Side-chain changes in a minibinder against a thioredoxin domain-containing protein

The target was a thioredoxin domain-containing protein from Colwelliaceae.

Target sequence: MCFFLITIITFASQVSATDNVNVNADSNTIELLDQHLKNEIGNIVYVDFWASWCIPCRKSFPWMNNLKAQYQEQGLTIISINLDHSRELADEFLMTIPANFPVIYDPKGLIARKYKLKGMPSSFIINRQGQIVSGHVGFNLEKQLAYEKEIHTLLYQVD

Starting binder sequence: DEEDIDEFIKKLDWDEIEEIFVKNNLYFLFEIIYDQLESTDDESEIKYIKRKFREFLKSLLKQ

Predicted starting complex, target first:
Amino acid sequence: MCFFLITIITFASQVSATDNVNVNADSNTIELLDQHLKNEIGNIVYVDFWASWCIPCRKSFPWMNNLKAQYQEQGLTIISINLDHSRELADEFLMTIPANFPVIYDPKGLIARKYKLKGMPSSFIINRQGQIVSGHVGFNLEKQLAYEKEIHTLLYQVD
Amino acid sequence: DEEDIDEFIKKLDWDEIEEIFVKNNLYFLFEIIYDQLESTDDESEIKYIKRKFREFLKSLLKQ
Repeated sequence: MCFFLITIITFASQVSATDNVNVNADSNTIELLDQHLKNEIGNIVYVDFWASWCIPCRKSFPWMNNLKAQYQEQGLTIISINLDHSRELADEFLMTIPANFPVIYDPKGLIARKYKLKGMPSSFIINRQGQIVSGHVGFNLEKQLAYEKEIHTLLYQVD
Repeated sequence: DEEDIDEFIKKLDWDEIEEIFVKNNLYFLFEIIYDQLESTDDESEIKYIKRKFREFLKSLLKQ
């Protein structure tokens, strides 16, 4: 048997073992987003940054829930990233305004800083090849309609 | 103590609050929250943002 198979198994085992270990949330937070995005290759991904203090985020969440329900069969997924420092702040928001999509908690702002946020909410759109094709700041009716048009174009674009 | 943290927060000016965010590597977020407060005219929304911001700040200080 080739030693290459043993090496591959060893790396896979180490990755699997660390998934069960309590690791530092800071380093895992960026890796968790990267894992989600890697698993979404082939899909259009809308990534949303939000926090409990963000007034327009209270309006964008029902819109995102509806967008997912409308287009998930066409390959739309939504990932949200929470910037509250405490889980309690995020949970209070979610009790009144539920998310029908994953929430990644970024309490130390590592993801937010990596993507250089300039406002809230912030979002970016990822094509089926895993490439960021646009970034957006803010949410109102005009922006909602523009984001929907962009997403619709990407969903029905021929690869 | 939560009451002690609340009294401490009430005494802070904006420069002191900014310093707490800088110390926690969150200056960009301080700017975003401050800008949202500056752009909001509705009294109920201002009260809401300030309440959430105070709770955020309490969470930072408990670390």

All structures were computed, so every effect on binding is a prediction rather than a measurement.

1. The predicted verdict on leucine in place of the binder's Ile33, with methionine in place of Phe56, was greatly reduced binding. Ile33 had rested on target Trp53, and the Phe56 ring on target Asp84, His85 and Leu89. The variant could not be placed reliably, so its contacts were unknown. The starting design remained the parent.

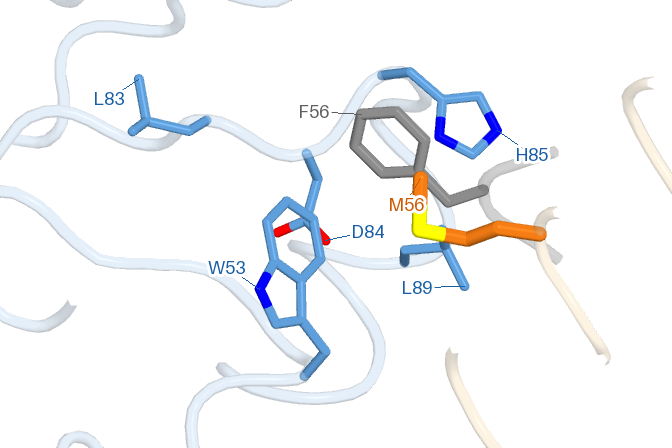
Methionine (orange) in place of Phe56 (gray), with target Asp84, His85 and Leu89 (blue). Throughout, dashed lines are the polar contacts of just the one model drawn; the discussion ignores those that don't recur across predictions.

2. The variant with tyrosine in place of Leu29 was predicted to perform far worse than the parent. Leu29 had touched target Trp53, and no dependable binding mode emerged with tyrosine. The large, polar-tipped ring probably did not fit there.

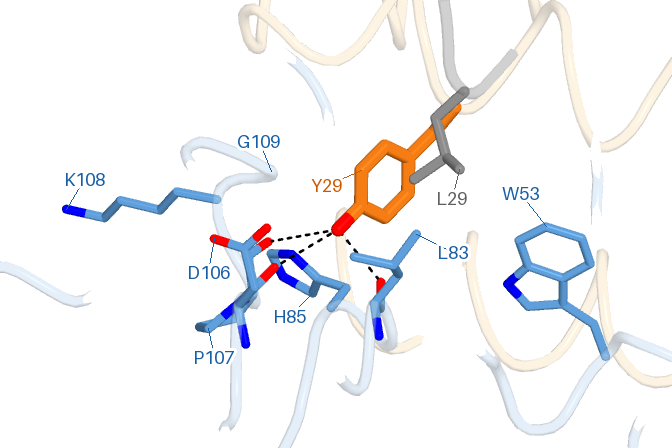
Tyrosine in place of Leu29, near target Trp53, Leu83 and His85.

3. The expected effect on affinity of isoleucine in place of Leu29, with leucine in place of Ile32, was beneficial. Residue 29 moved from target Trp53 to Leu83, while residue 32 kept target Trp53, Gly119 and Met120 but left Leu117 and Lys118. Binder Gln36 gained a hydrogen bond to the target's Met120 backbone, and binder Leu26 reached target Lys108. Both changes only moved a branch point, which suggests a better fit of shape. This variant became the parent.

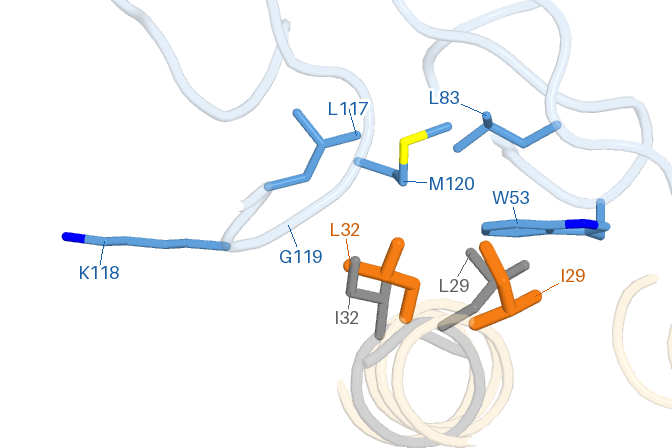
Isoleucine in place of Leu29 and leucine in place of Ile32, with target Trp53, Leu83 and Met120.

4. With histidine in place of Leu26, leucine in place of Arg51 and aspartate in place of Glu55, the forecast was impaired binding. His26 added a hydrogen bond to the target's Pro107 backbone. However, Asp55 lost target Leu89 while staying near the like charge of target Glu92, which Arg51 had grazed. Lost packing and less balanced charge may have outweighed the new bond.

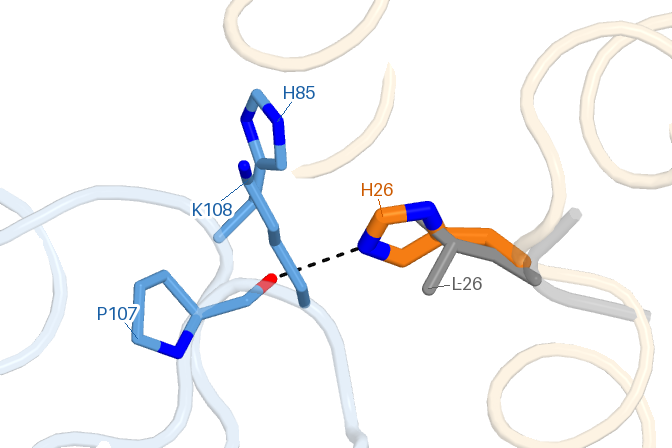
Histidine in place of Leu26, with target His85, Pro107 and Lys108.

5. In the models, alanine in place of Ile33, with aspartate in place of Glu45, appeared to compromise binding. Ala33 still touched target Trp53, and Asp45 kept target Ile55 while adding a salt bridge to target Arg58. Alanine may have covered too little of the indole, though the changes were not separated.

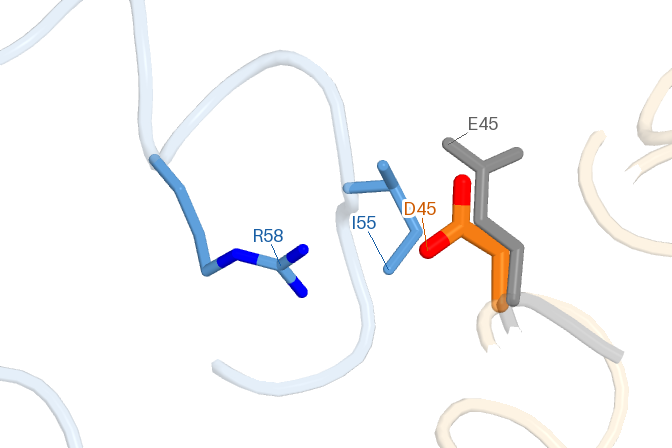
Aspartate in place of Glu45, with target Ile55 and Arg58.

6. The computed verdict on leucine in place of Phe28 was improved binding. Leucine kept the ring's contacts with target Ala112 and Arg113 but let go of Gly109, and binder Leu32 gained target Leu117. A smaller side chain that was still hydrophobic perhaps let the helix seat better. The change was carried forward.

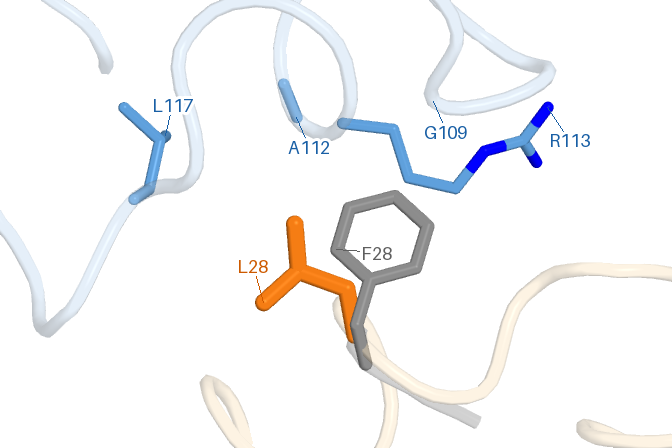
Leucine in place of Phe28, with target Gly109, Ala112, Arg113 and Leu117.

7. The variant with glutamine in place of Ile33, aspartate in place of Glu45 and valine in place of Glu55 was predicted to perform worse than the parent. These positions kept their respective target partners, Trp53, Ile55 and Leu89, and valine removed a negative charge beside target Glu92. The contacts did not explain the loss.

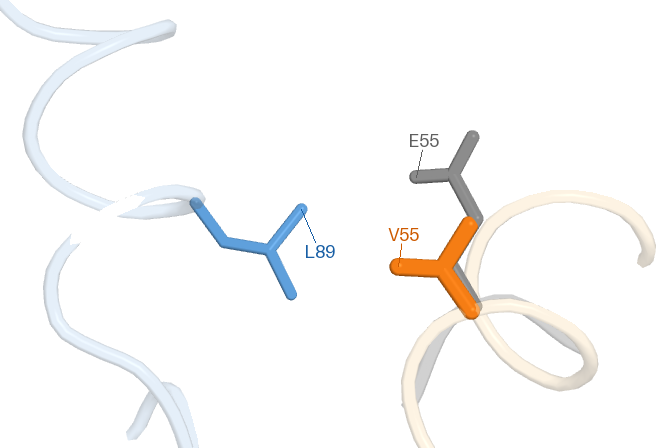
Valine in place of Glu55 beside target Leu89, with the parent laid onto the new pose.

8. The expected effect on affinity of glutamine in place of Ile33, with valine in place of Glu55, was strongly detrimental. Both kept their packing partners, but binder Phe56 lost target Asp84, and binder Ser59 lost target His85, hydrogen bond included. Variant 7 differed only in having Asp45, which apparently softened the damage.

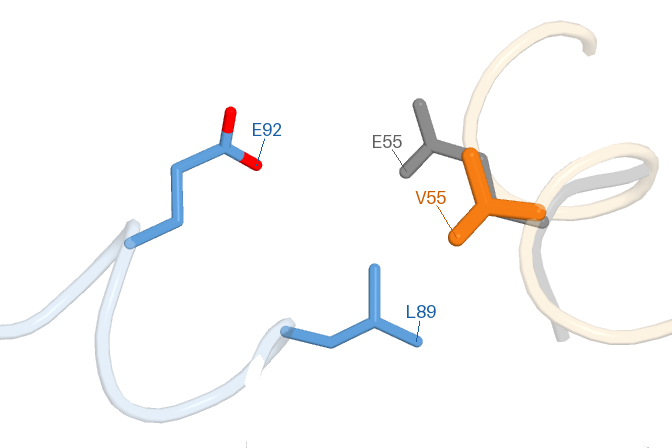
Valine in place of Glu55, with target Leu89 and Glu92.

9. In the models, leucine in place of Ile33, valine in place of Lys52 and asparagine in place of Ser59 together appeared neutral. Leu33 and Val52 both stayed on target Trp53, but the salt bridge to target Glu92 and the hydrogen bond from residue 59 to target His85 disappeared. Those links were either dispensable or offset by gains such as binder Thr40 meeting target Ile55. The parent was kept.

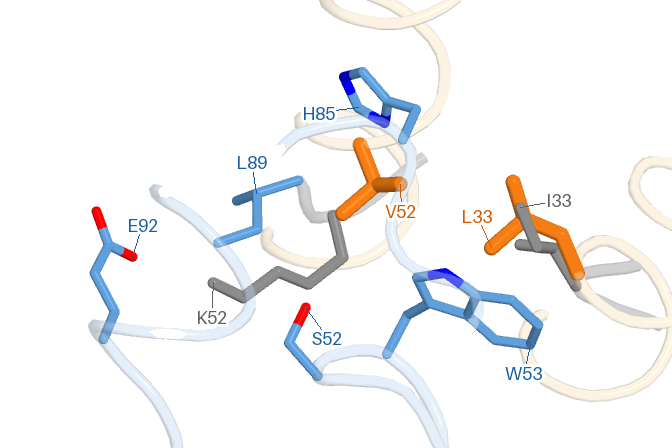
Valine in place of Lys52 and leucine in place of Ile33, with target Ser52, Trp53 and Glu92.

10. With threonine in place of Leu28, the forecast was impaired binding. Threonine still reached target Ala112 and Arg113, but being short and polar, it probably buried less hydrophobic surface. Leucine thus outranked both a larger and a smaller residue here.

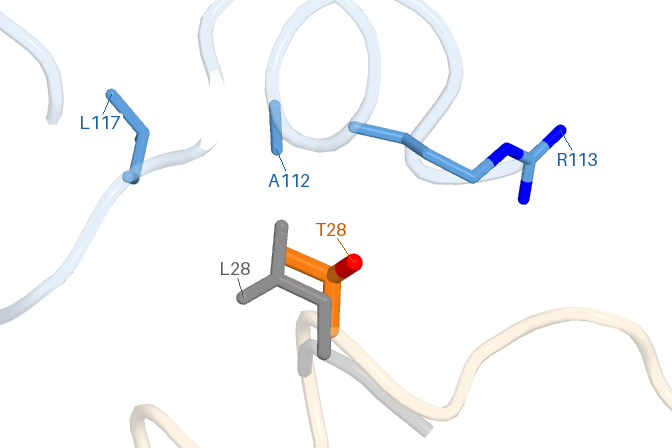
Threonine in place of Leu28, with target Ala112, Arg113 and Leu117.

11. The predicted verdict on threonine in place of Leu28, with glutamine in place of Asp35, was reduced binding. Thr28 held target Ala112 but lost Arg113. Gln35 formed a hydrogen bond to the backbone of target Lys118, a residue the aspartate had only brushed, yet this evidently did not make up for the threonine.

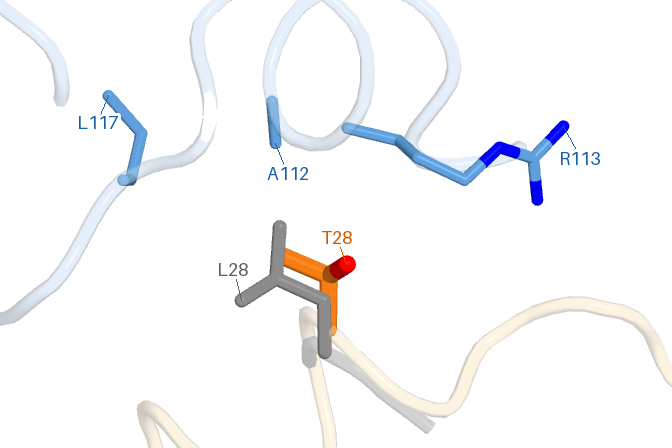
Threonine in place of Leu28, near target Ala112, Arg113 and Leu117.

12. The variant with glutamine in place of Ile33 and aspartate in place of Glu45 was predicted to perform far worse than the parent. Both kept their partners, but the binder shifted. Its Leu26 left target Lys108, its Phe56 left target Asp84, and its Ser59 lost the hydrogen bond to target His85. Variant 7, which also carried Val55, had suffered less, so these changes seemed to depend on one another.

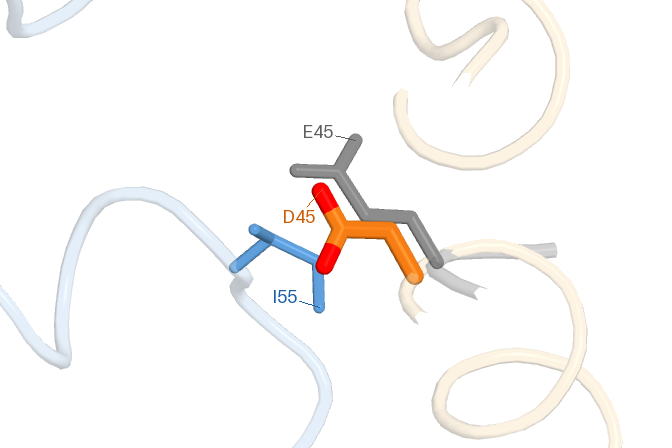
Aspartate in place of Glu45 beside target Ile55, with the parent laid onto the new pose.

13. The expected effect on affinity of aspartate in place of Glu45, isoleucine in place of Leu60 and threonine in place of Lys62 was beneficial. Asp45 stayed on target Ile55 and added a salt bridge to target Arg58. Residue 60 still lay against target His85, though without its backbone hydrogen bond, and residue 62 made no lasting contact in either form. The salt bridge was a plausible cause, but was not isolated. This variant became the parent.

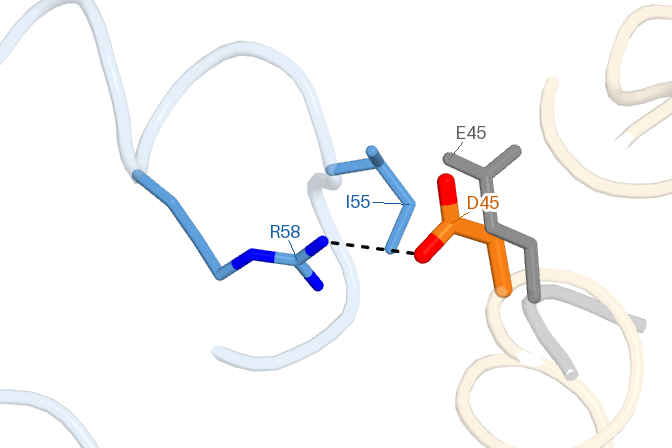
Aspartate in place of Glu45, near target Ile55 and Arg58.

14. In the models, glutamine in place of Ile33, with lysine in place of Tyr48, appeared to compromise binding severely. Ile33 had touched target Trp53, while Tyr48 had leaned on target Ile55 and hydrogen-bonded to the target's Ser52 backbone. A flexible lysine might struggle to do both jobs, but there was no trustworthy pose to inspect.

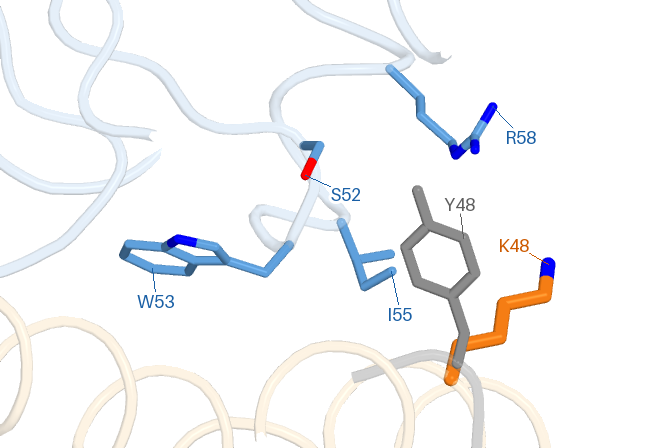
Lysine in place of Tyr48, with target Ser52, Ile55 and Arg58.

15. With glutamine in place of Ile33 and threonine in place of Ser59, the forecast was essentially unchanged binding. Gln33 stayed on target Trp53, which binder Phe56 now also reached. Thr59 kept the hydrogen bond to target His85 and added packing against target Ser86 and Leu89. Its extra methyl group may have offset a cost of the glutamine. The parent was retained.

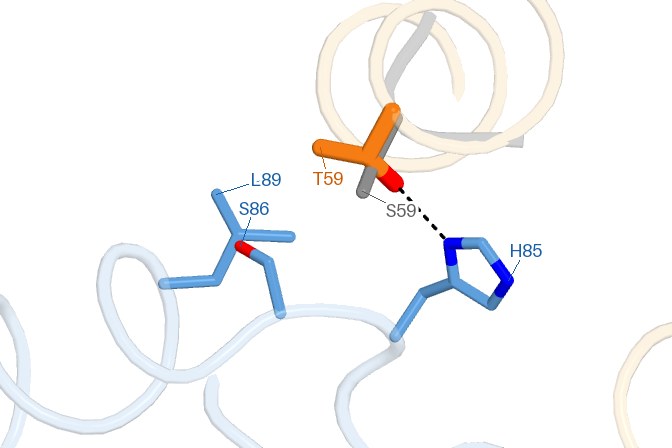
Threonine in place of Ser59, with target His85, Ser86 and Leu89.

16. The computed verdict on serine in place of Asn25, alanine in place of Ser59 and valine in place of Gln63 was greatly reduced binding. Residue 25 kept its backbone hydrogen bond to target Arg113, but Ala59 had no hydroxyl to offer target His85, and Val63 lost touch with that histidine. The binder shifted and met Phe4, Phe11 and Val15 near the target's N terminus, perhaps because its hold on target His85 had loosened.

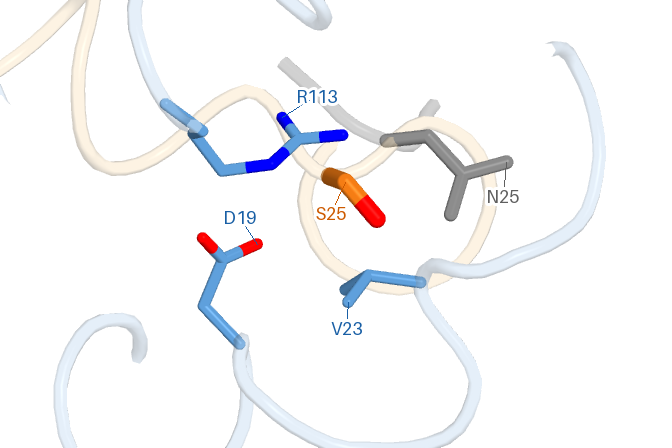
Serine in place of Asn25, with target Asp19, Val23 and Arg113 and the parent laid onto the new pose.

17. The variant with glutamine in place of Asp35 and valine in place of Glu55 was predicted to perform worse than the parent. Gln35 gained a hydrogen bond to the target's Lys118 backbone, and Val55 kept target Leu89 while removing the charge near Glu92. Both looked favorable locally. Binder Ser59 lost its packing against target His85, but the contacts offered little other explanation.

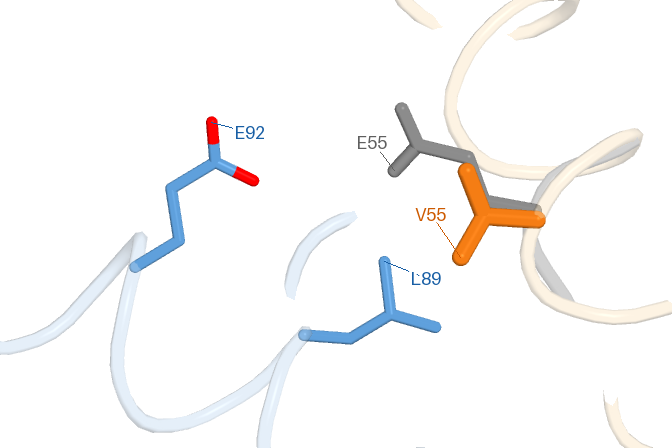
Valine in place of Glu55, near target Leu89 and Glu92.

18. The expected effect on affinity of glutamine in place of Asn25, arginine in place of Leu26 and leucine in place of Ser59 was strongly detrimental. Residue 25 lost its backbone hydrogen bond to target Arg113, and Leu59 touched target His85 without the serine's hydrogen bond. Arg26 stayed against target Lys108, bringing like charges together. Any of these could have contributed.

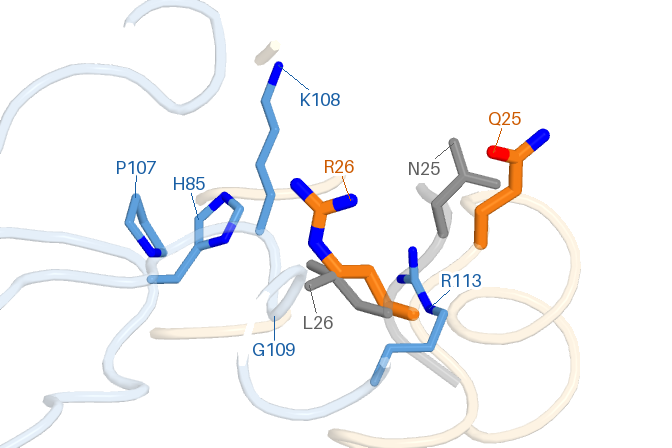
Arginine in place of Leu26 and glutamine in place of Asn25, with target Lys108 and Arg113.

The best design was variant 13, predicted to bind far better than the start and with a confidently modelled interface. It had acquired Leu28, Ile29, Leu32, Asp45, Ile60 and Thr62.

Final binder sequence: DEEDIDEFIKKLDWDEIEEIFVKNNLYLIFELIYDQLESTDDESDIKYIKRKFREFLKSILTQ

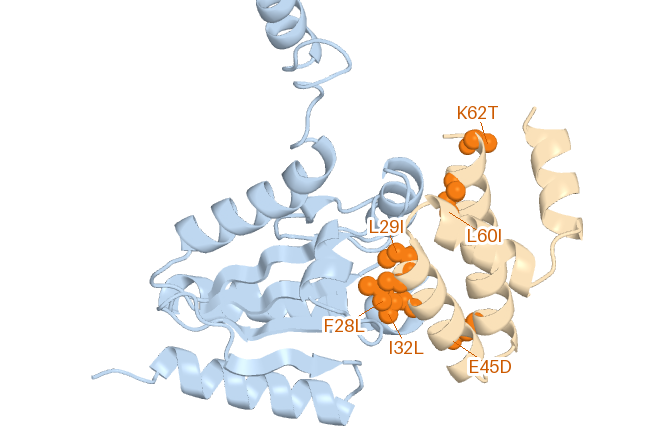
The final complex, with the target pale blue, the binder pale orange and side chains that differ from the start as orange spheres.

The predictions favored medium-sized aliphatic residues on the binder's third helix: Leu28 against target Ala112 and Arg113, Ile29 against target Leu83, and Leu32 and Ile33 around target Trp53. Beside them, binder Gln36 hydrogen-bonded to the target backbone at Ile55 and Met120. On the fourth helix, the favored design set Asp45 against target Arg58, Tyr48 against target Ser52 and Ile55, and Phe56 and Ile60 against target His85. A small hydroxyl side chain at binder position 59 also suited that histidine.

The predictions argued against aromatic rings at binder positions 28 and 29, and against threonine at 28. With less certainty, since these came in combinations, they also disfavored replacing binder Asn25, Leu26, Tyr48, Glu55 or Phe56, putting a nonpolar residue at 59, or putting alanine or, in most settings, glutamine at 33. An added hydrogen bond was no guarantee of better predicted binding.